# Fitting a minibinder to an exposed strand of an Enterococcus cupin

An exposed β-strand poses a mixed chemical problem. Its backbone offers hydrogen bonds to a partner strand, but on this Enterococcus cupin the side chains around it interleave greasy leucines with lysines and glutamates, and a binder has to accommodate both kinds.

Target sequence: MNKRKPKIVKQNEALSLKKENGTEVDYFLFDKFEVHTNIIPAGCVQDWHSHQAIEEIIVVNEGTLLLEWFENTIVKENVGIGEIIRMNNSIHRLSNQGSLDAKCLIFRFVSPADSQSDIIKNDKKVYSDEEVQGFLSK

Starting 93-residue minibinder: GSIKEFKVEEARIRFRDPENPDNLYSVTFTRRLSPKDGKEYPVARIELNGRVLAEEVFPDIEEALEYGADAAAKRFPGARARFKDLRDYLASQ

Modelled complex:
């Protein structure tokens, strides 16, 4: 038996918080990274913050979020559906300036010391249908 | 470290009932205003498939979490580990 199998995580395996600013978060916890889903209500303004050690990648699934970050001054950018934010340890905040809920998917993981690009690009092994069927005849 | 204040409107953790896999065992934490002193206290509410099994008020969220973890652990292996995760996220608020 192959011990490497996918894990399907359903809603009943998520931890859920509803924050005082109205943001609803589901946390999906894995050994080496986390996935969160956020529902950010209209008018919500999140706190300014930064992450010190982790990567944080955000994909907007619904609505529009205003991203503000500090360089020498406060810079602003609207982020819409399908757009991706790499926070890159910036001092930032998100807000929903629209009239409807915004929804996003968040990935958090520890930043690798070395580039992982070559591993990612070269790690795929493809099997034919015939090869997979051959596994069944054993 | 201890959680000094329950800073969220609601925290929830759910488990699938092995005897009825279509139903969910849910532990939900909220705050309730006490008419006696005007302060809010954490409440743990336990439900099985929408039916309230228990609801208790606690002096602090640590006691509420322990109550919920003890109750869930009677039914679900690994419940205490999942409550530890919930506690850690509450502490980070």
């Amino acid at each position: 038996m192959n011990k490497r199998k996918p894990k399907i995580v359903k809603q009943n395996e998520a931890l859920s918080l509803k924050k005082e600013n109205g943001t609803e978060v589901d946390y999906f916890l894995f050994d080496k990274f986390e996935v969160h889903t956020n529902i950010i209500p209209a008018g919500c303004v999140q706190d300014w913050h930064s992450h010190q050690a982790i990567e944080e990648i955000i994909v907007v699934n619904e609505g529009t979020l205003l991203l503000e970050w500090f360089e020498n001054t406060i810079v602003k950018e609207n982020v819409g559906i399908g757009e991706i934010i790499r926070m890159n340890n910036s001092i930032h905040r998100l807000s929903n300036q629209g009239s409807l809920d915004a929804k996003c998917l968040i990935f958090r993981f520890v930043s690798p010391a070395d580039s992982q690009s070559d591993i990612i690009k070269n790690d795929k092994k493809v099997y034919s249908d015939e090869e997979v069927q051959g596994f069944l005849s054993k | 470290g201890s959680i000094k204040e329950f800073k969220v409107e609601e925290a929830r953790i759910r488990f699938r009932d092995p005897e009825n896999p279509d139903n969910l065992y849910s532990v939900t934490f909220t705050r309730r205003l006490s008419p006696k002193d005007g302060k809010e206290y954490p409440v743990a509410r336990i439900e099985l498939n929408g039916r309230v099994l228990a609801e208790e008020v606690f002096p602090d969220i640590e006691e509420a979490l322990e109550y919920g973890a003890d109750a869930a652990a009677k039914r679900f292996p690994g419940a205490r580990a999942r409550f530890k995760d919930l506690r850690d996220y509450l502490a980070s608020q």

None of these binders was made or assayed; all structures and binding effects are predictions.

In the starting model, binder E9, E10 and R12, on the first strand, formed backbone hydrogen bonds with target K18 and S16. Binder D85, L86, Y89 and L90, on the second helix, covered a patch made of target L15, L17, Y27 and L29. Every replacement below is in the binder, and each mutant was compared with the parent sequence, meaning the best design up to that point.

## 1. V8W

V8W gave a predicted loss. Valine, in the loop before the first strand, had rested against target K19, whereas tryptophan only grazed target L17 through E20. Binder K7 gained a backbone hydrogen bond to target E20, but binder I13 and L90 lost their packing on target L15 and L17, respectively. The bulky ring may have shifted the binder.

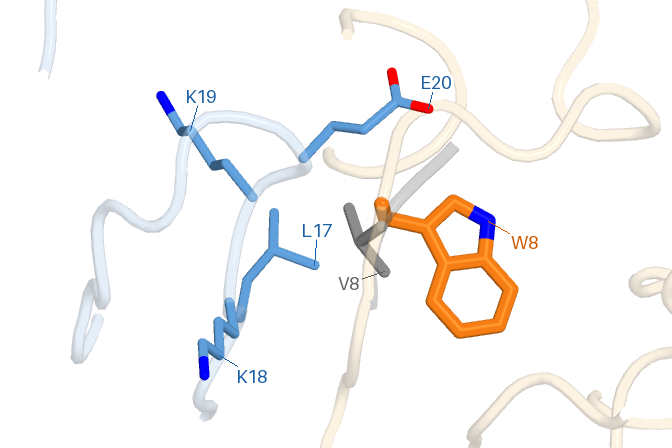
V8W, with the old side chain in gray, the new one in orange, and target L17, K18, K19 and E20 in blue. In every panel, a dashed line is a polar contact in that particular model; the discussion ignores those that don't recur across predictions.

## 2. K7F+E10D

K7F+E10D was strongly disfavored by the calculation. Binder K7 had only brushed target E20, while binder E10 had paired with the backbone of target K18. The mutant could not be placed reliably, so its contacts are unknown. Aspartate's low strand propensity is one possible cause, but the two replacements were not separated.

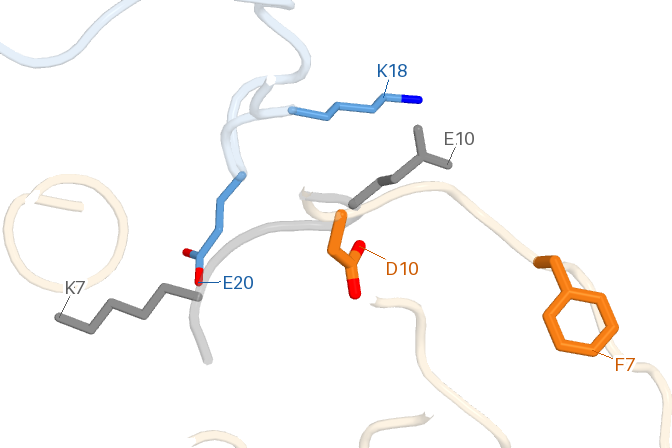
K7F and E10D beside target K18 and E20.

## 3. R12N+Y89W

With R12N+Y89W, the modelled interaction got much weaker. The asparagine kept the backbone bond to target S16. On the helix, tyrosine had contacted target L15, Y27 and L29 and hydrogen-bonded to E34; tryptophan instead lay against target L17, K19 and Y27, bonding to Y27. Binder V8, L90 and Q93 lost their packing, perhaps displaced by the indole.

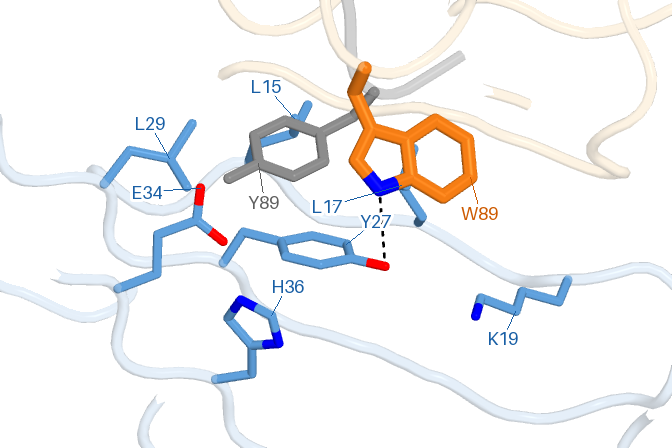
Y89W among target L15, L17, K19, Y27, L29 and E34.

## 4. P35E

P35E left predicted binding essentially unchanged and was not kept. Neither proline nor glutamate at this loop position made lasting contact with the target, which probably explains the indifference.

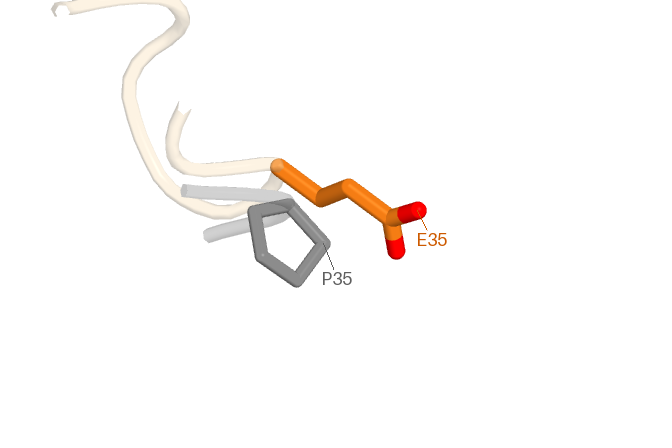
P35E, with no target residue near enough to draw.

## 5. E9A+L48E

E9A+L48E performed about like the parent sequence in silico. Alanine kept the backbone bond and packing with target K18 but gave up the salt bridge to it and the contact with target E20. Binder position 48, on the third strand, stayed off the interface, and binder R16 picked up target E13. The salt bridge seemed dispensable.

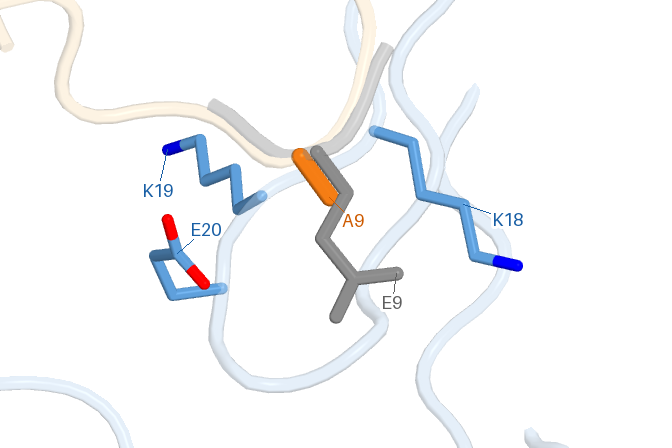
E9A next to target K18, K19 and E20.

## 6. V8K+L86I

V8K+L86I produced a large predicted loss. Binder V8 had touched target K19 and binder L86 had covered target L15, but the mutant had no dependable docked arrangement. Lysine might be repelled by the target's lysines, and β-branched isoleucine suits helices less well than leucine. Either could have contributed.

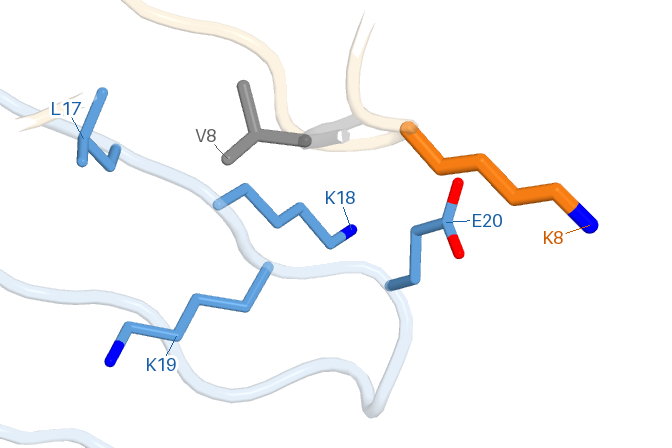
V8K, overlaid on the parent sequence's pose, near target L17, K18, K19 and E20.

## 7. R16W+D85I

R16W+D85I underperformed in silico. Tryptophan removed a positive charge from beside target K10 but found no stable contact of its own. On the helix, isoleucine reached target L15 as well as L29, while binder L90 and Q93 came off target L17. Coverage at one end of the patch may have been bought at the other's expense.

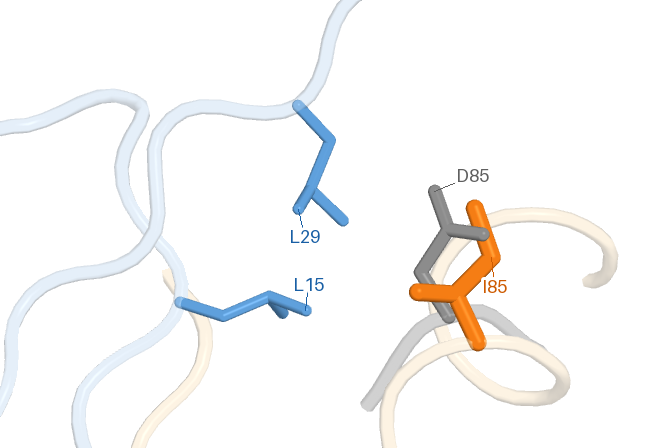
D85I with target L15 and L29.

## 8. Y89W

Y89W alone was predicted to weaken binding. As in mutant 3, the ring left target L15, L29 and E34 for L17 and K19, and binder V8, L90 and Q93 lost their packing. A new hydrogen bond from binder R14 to target S16 did not compensate. The loss was smaller than in mutant 3, suggesting that R12N had added a cost, perhaps because asparagine is a poor strand former.

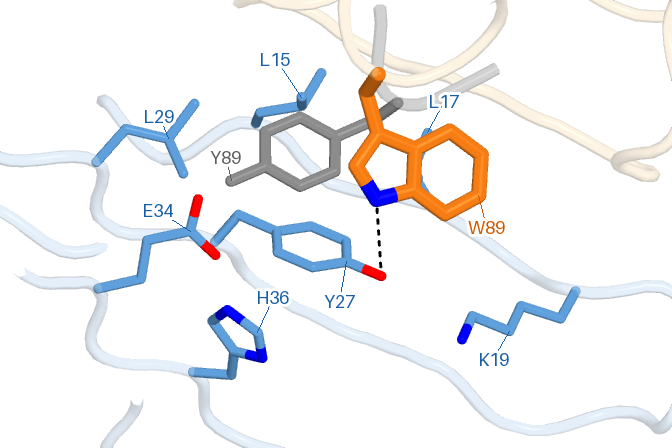
Y89W surrounded by target L15, L17, K19, Y27, L29 and E34.

## 9. R12L

R12L made no appreciable difference to the calculation. Leucine preserved the backbone bond to target S16 and added packing against that serine. This strand position apparently did not need arginine's charge.

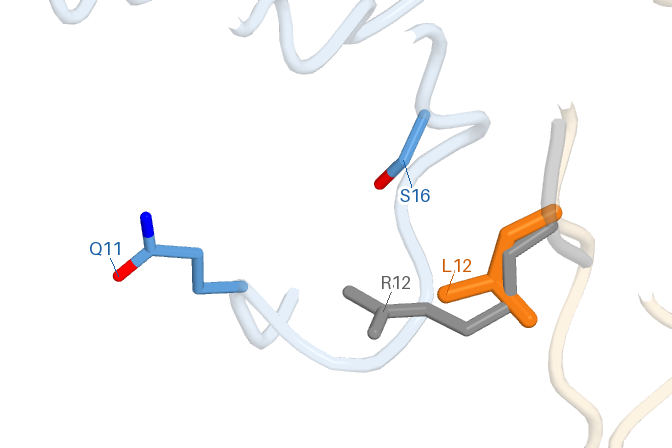
R12L alongside target Q11 and S16.

## 10. E9L

E9L gave a predicted gain and became the parent sequence. Leucine retained the backbone bond to target K18 and, without the salt bridge, lay across target K18, K19 and E20. Binder R16 also gained a hydrogen bond to target N12.

Lysine and glutamate have hydrocarbon stems beneath their charged tips, and leucine plausibly exploited them. That would fit mutant 5, where the shorter alanine removed the same charge with no net benefit.

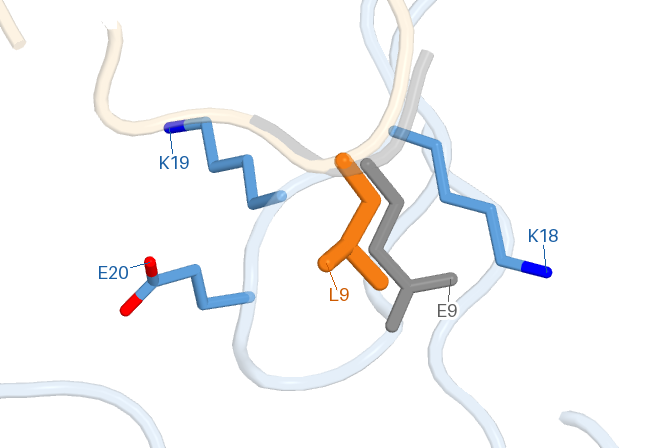
E9L against target K18, K19 and E20.

## 11. V8I+R14M

V8I+R14M underperformed by a wide margin in silico. Binder position 8 made only glancing contacts before and after, and methionine sat against target N12 as arginine had. Binder Q93 lost its contact with target L17. These modest changes do not explain so large a drop.

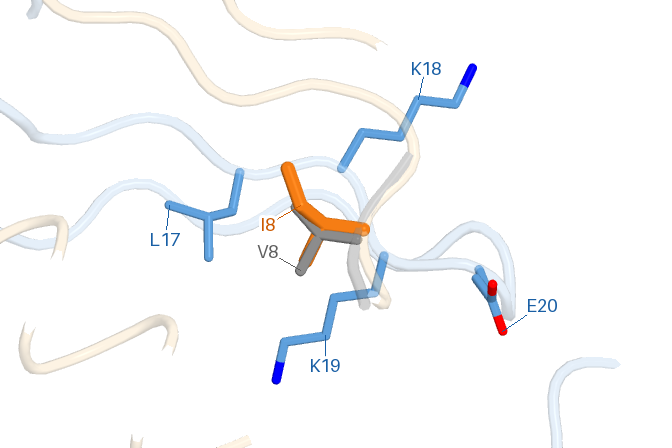
V8I near target L17, K18, K19 and E20.

## 12. Y89K

Y89K was favored by the calculation and carried forward. Lysine kept the packing on target Y27 and L29, let go of target L15, and replaced tyrosine's hydrogen bond to target E34 with a salt bridge. Its flexible stem could presumably cover the hydrophobic surface while delivering a charge to the neighboring acid.

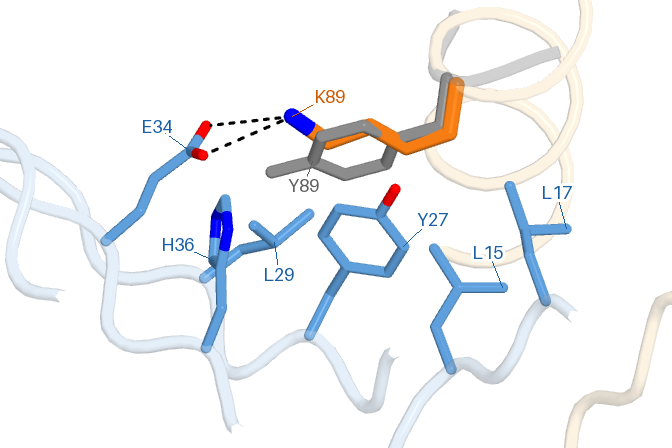
Y89K with target L15, L17, Y27, L29 and E34.

## 13. R16E+K89L

With R16E+K89L, the modelled interaction got stronger, and both replacements entered the parent sequence. Binder R16 had by then been salt-bridged to target E13. Glutamate paired with target K10 instead, and both hydrogen-bonded to and packed against target N12.

On the helix, leucine gave up target E34 and L29 to nestle among target L15, L17 and Y27. Binder R14 and Q93 gained hydrogen bonds to target S16 and K19, respectively. Charge matching and hydrophobic burial are both plausible contributors, but their shares cannot be separated.

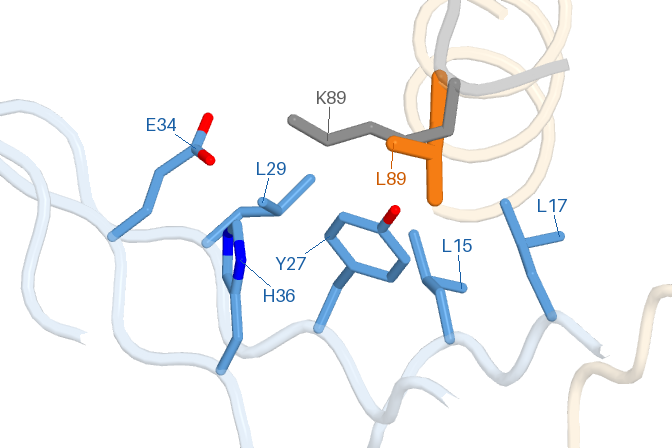
K89L among target L15, L17, Y27, L29 and E34.

## 14. D85F+Q93T

D85F+Q93T was disfavored by the calculation. Phenylalanine reached only target L29, as aspartate had. At the binder's C-terminus, the shorter threonine lost glutamine's hydrogen bond to target K19 and scarcely reached target L17, which binder L89 also released. Uncovering that target leucine may have been the cost.

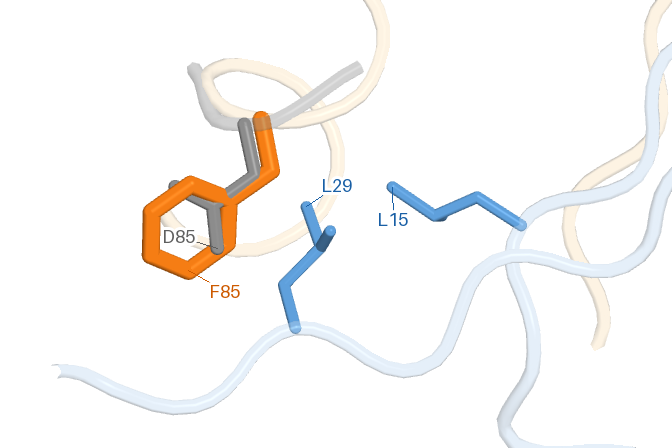
D85F beside target L15 and L29.

## 15. L89Y

L89Y was predicted to weaken binding greatly. Tyrosine recovered target L29 and the hydrogen bond to target E34 but lacked leucine's contact with target L17. Binder V8 also left L17, and binder E16 lost its hold on target N12. This single replacement showed that leucine suited this background much better, possibly because a rigid ring altered how the whole binder sat.

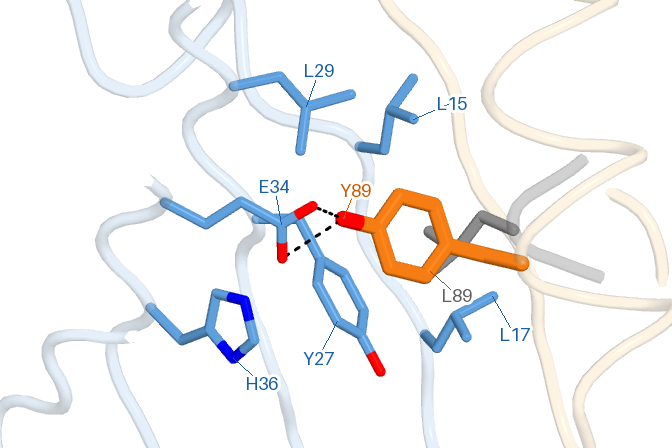
L89Y facing target L15, L17, Y27, L29 and E34.

## 16. R14E+D85E

R14E+D85E came out level with the parent sequence in silico. Binder position 14 stayed against target N12 but lost its hydrogen bond to target S16, while binder E85 and E16 loosened from target L29 and N12, respectively. New contacts from binder R12 to target S16 and from binder R82 to target E13 may have offset these losses.

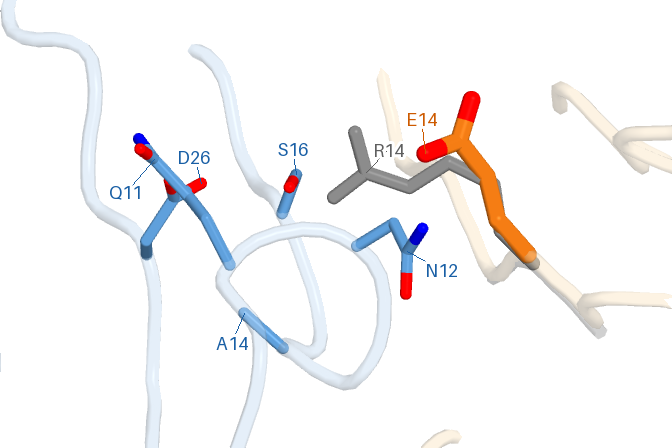
R14E with target Q11, N12, A14, S16 and D26.

## 17. R82K

R82K brought neither a predicted gain nor a loss, so arginine stayed. Both helix side chains donated a hydrogen bond to the backbone of target E13, and lysine's extra contact with target L15 made no evident difference.

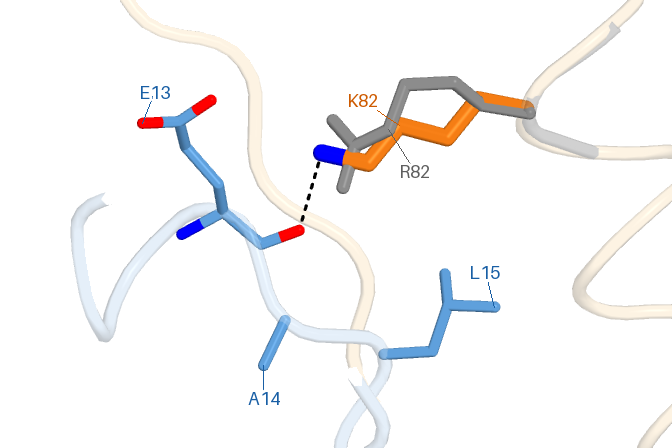
R82K next to target E13, A14 and L15.

## 18. A81E+L89Y

A81E+L89Y led to a large predicted loss. Binder position 81, on the helix, had no persistent target contact in either form. Tyrosine again traded target L17 for L29 and E34, and binder Q93 detached from target L17 and K19. Given mutant 15, L89Y was probably the main cause.

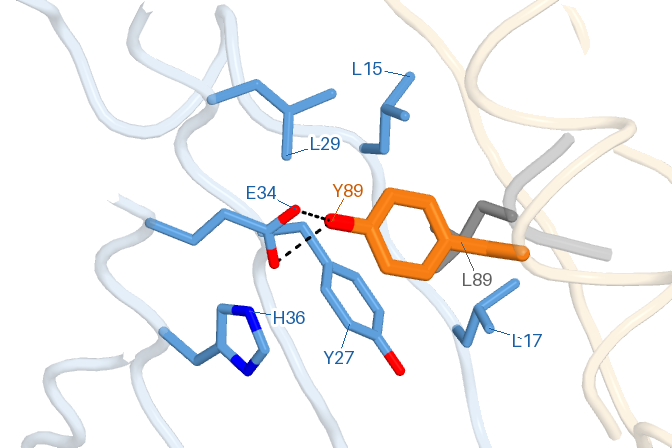
L89Y near target L15, L17, Y27, L29 and E34.

## 19. A11M+E16F

For A11M+E16F, the modelled interaction got weaker. On the first strand, methionine packed against target L17, which alanine had hardly reached. Phenylalanine lay on target N12 and E13 but could form neither the salt bridge to target K10 nor the hydrogen bond to N12. Those polar losses may have outweighed the added packing.

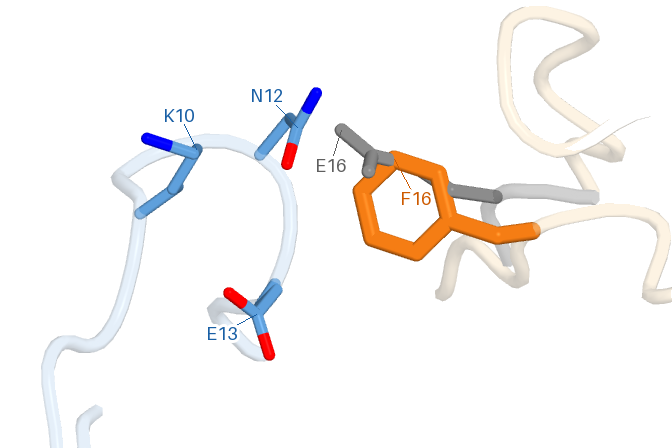
E16F beside target K10, N12 and E13.

## What this target wants from a binder

The best design was mutant 13, which carried E9L+R16E+Y89L relative to the start. It far outperformed the starting design in silico, and its interface was modelled with confidence.

Final sequence: GSIKEFKVLEARIRFEDPENPDNLYSVTFTRRLSPKDGKEYPVARIELNGRVLAEEVFPDIEEALEYGADAAAKRFPGARARFKDLRDLLASQ

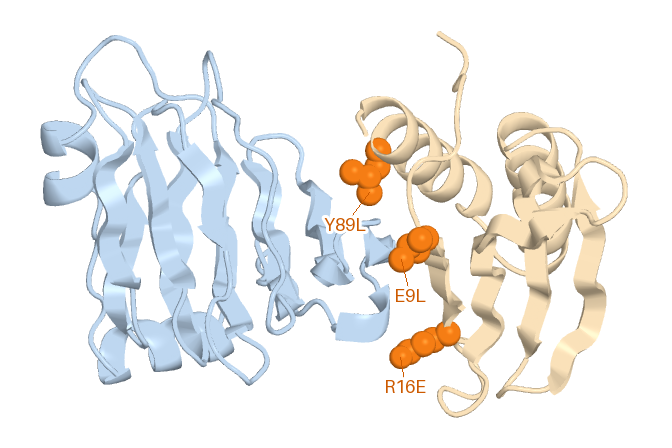
The final complex, with the target in pale blue, the binder in pale orange, and the E9L, R16E and Y89L side chains as orange spheres.

The predictions favor a binder strand that pairs with target S16 and K18 through the backbone of positions 9, 10 and 12. Along it, they favor leucine at binder position 9, over the stems of target K18 to E20. Glutamate at binder position 16 suits target K10 and N12, although it was never tested alone.

On the binder's helix, they favor a flexible, nonaromatic side chain at position 89: leucine on target L15, L17 and Y27, or lysine reaching target E34. In the best model, binder I13 and L86 cover target L15, binder V8 and Q93 cover target L17, and binder R31 pairs with target E20. Binder position 82 accepts either arginine or lysine as a hydrogen-bond donor.

The calculations argue against aromatic rings at binder position 89 and tryptophan at position 8. More tentatively, since the evidence came from paired replacements, they disfavor aromatics at position 16 and poor strand formers at positions 10 and 12. Lost packing on target L17 accompanied many predicted losses, so that coverage looks worth preserving.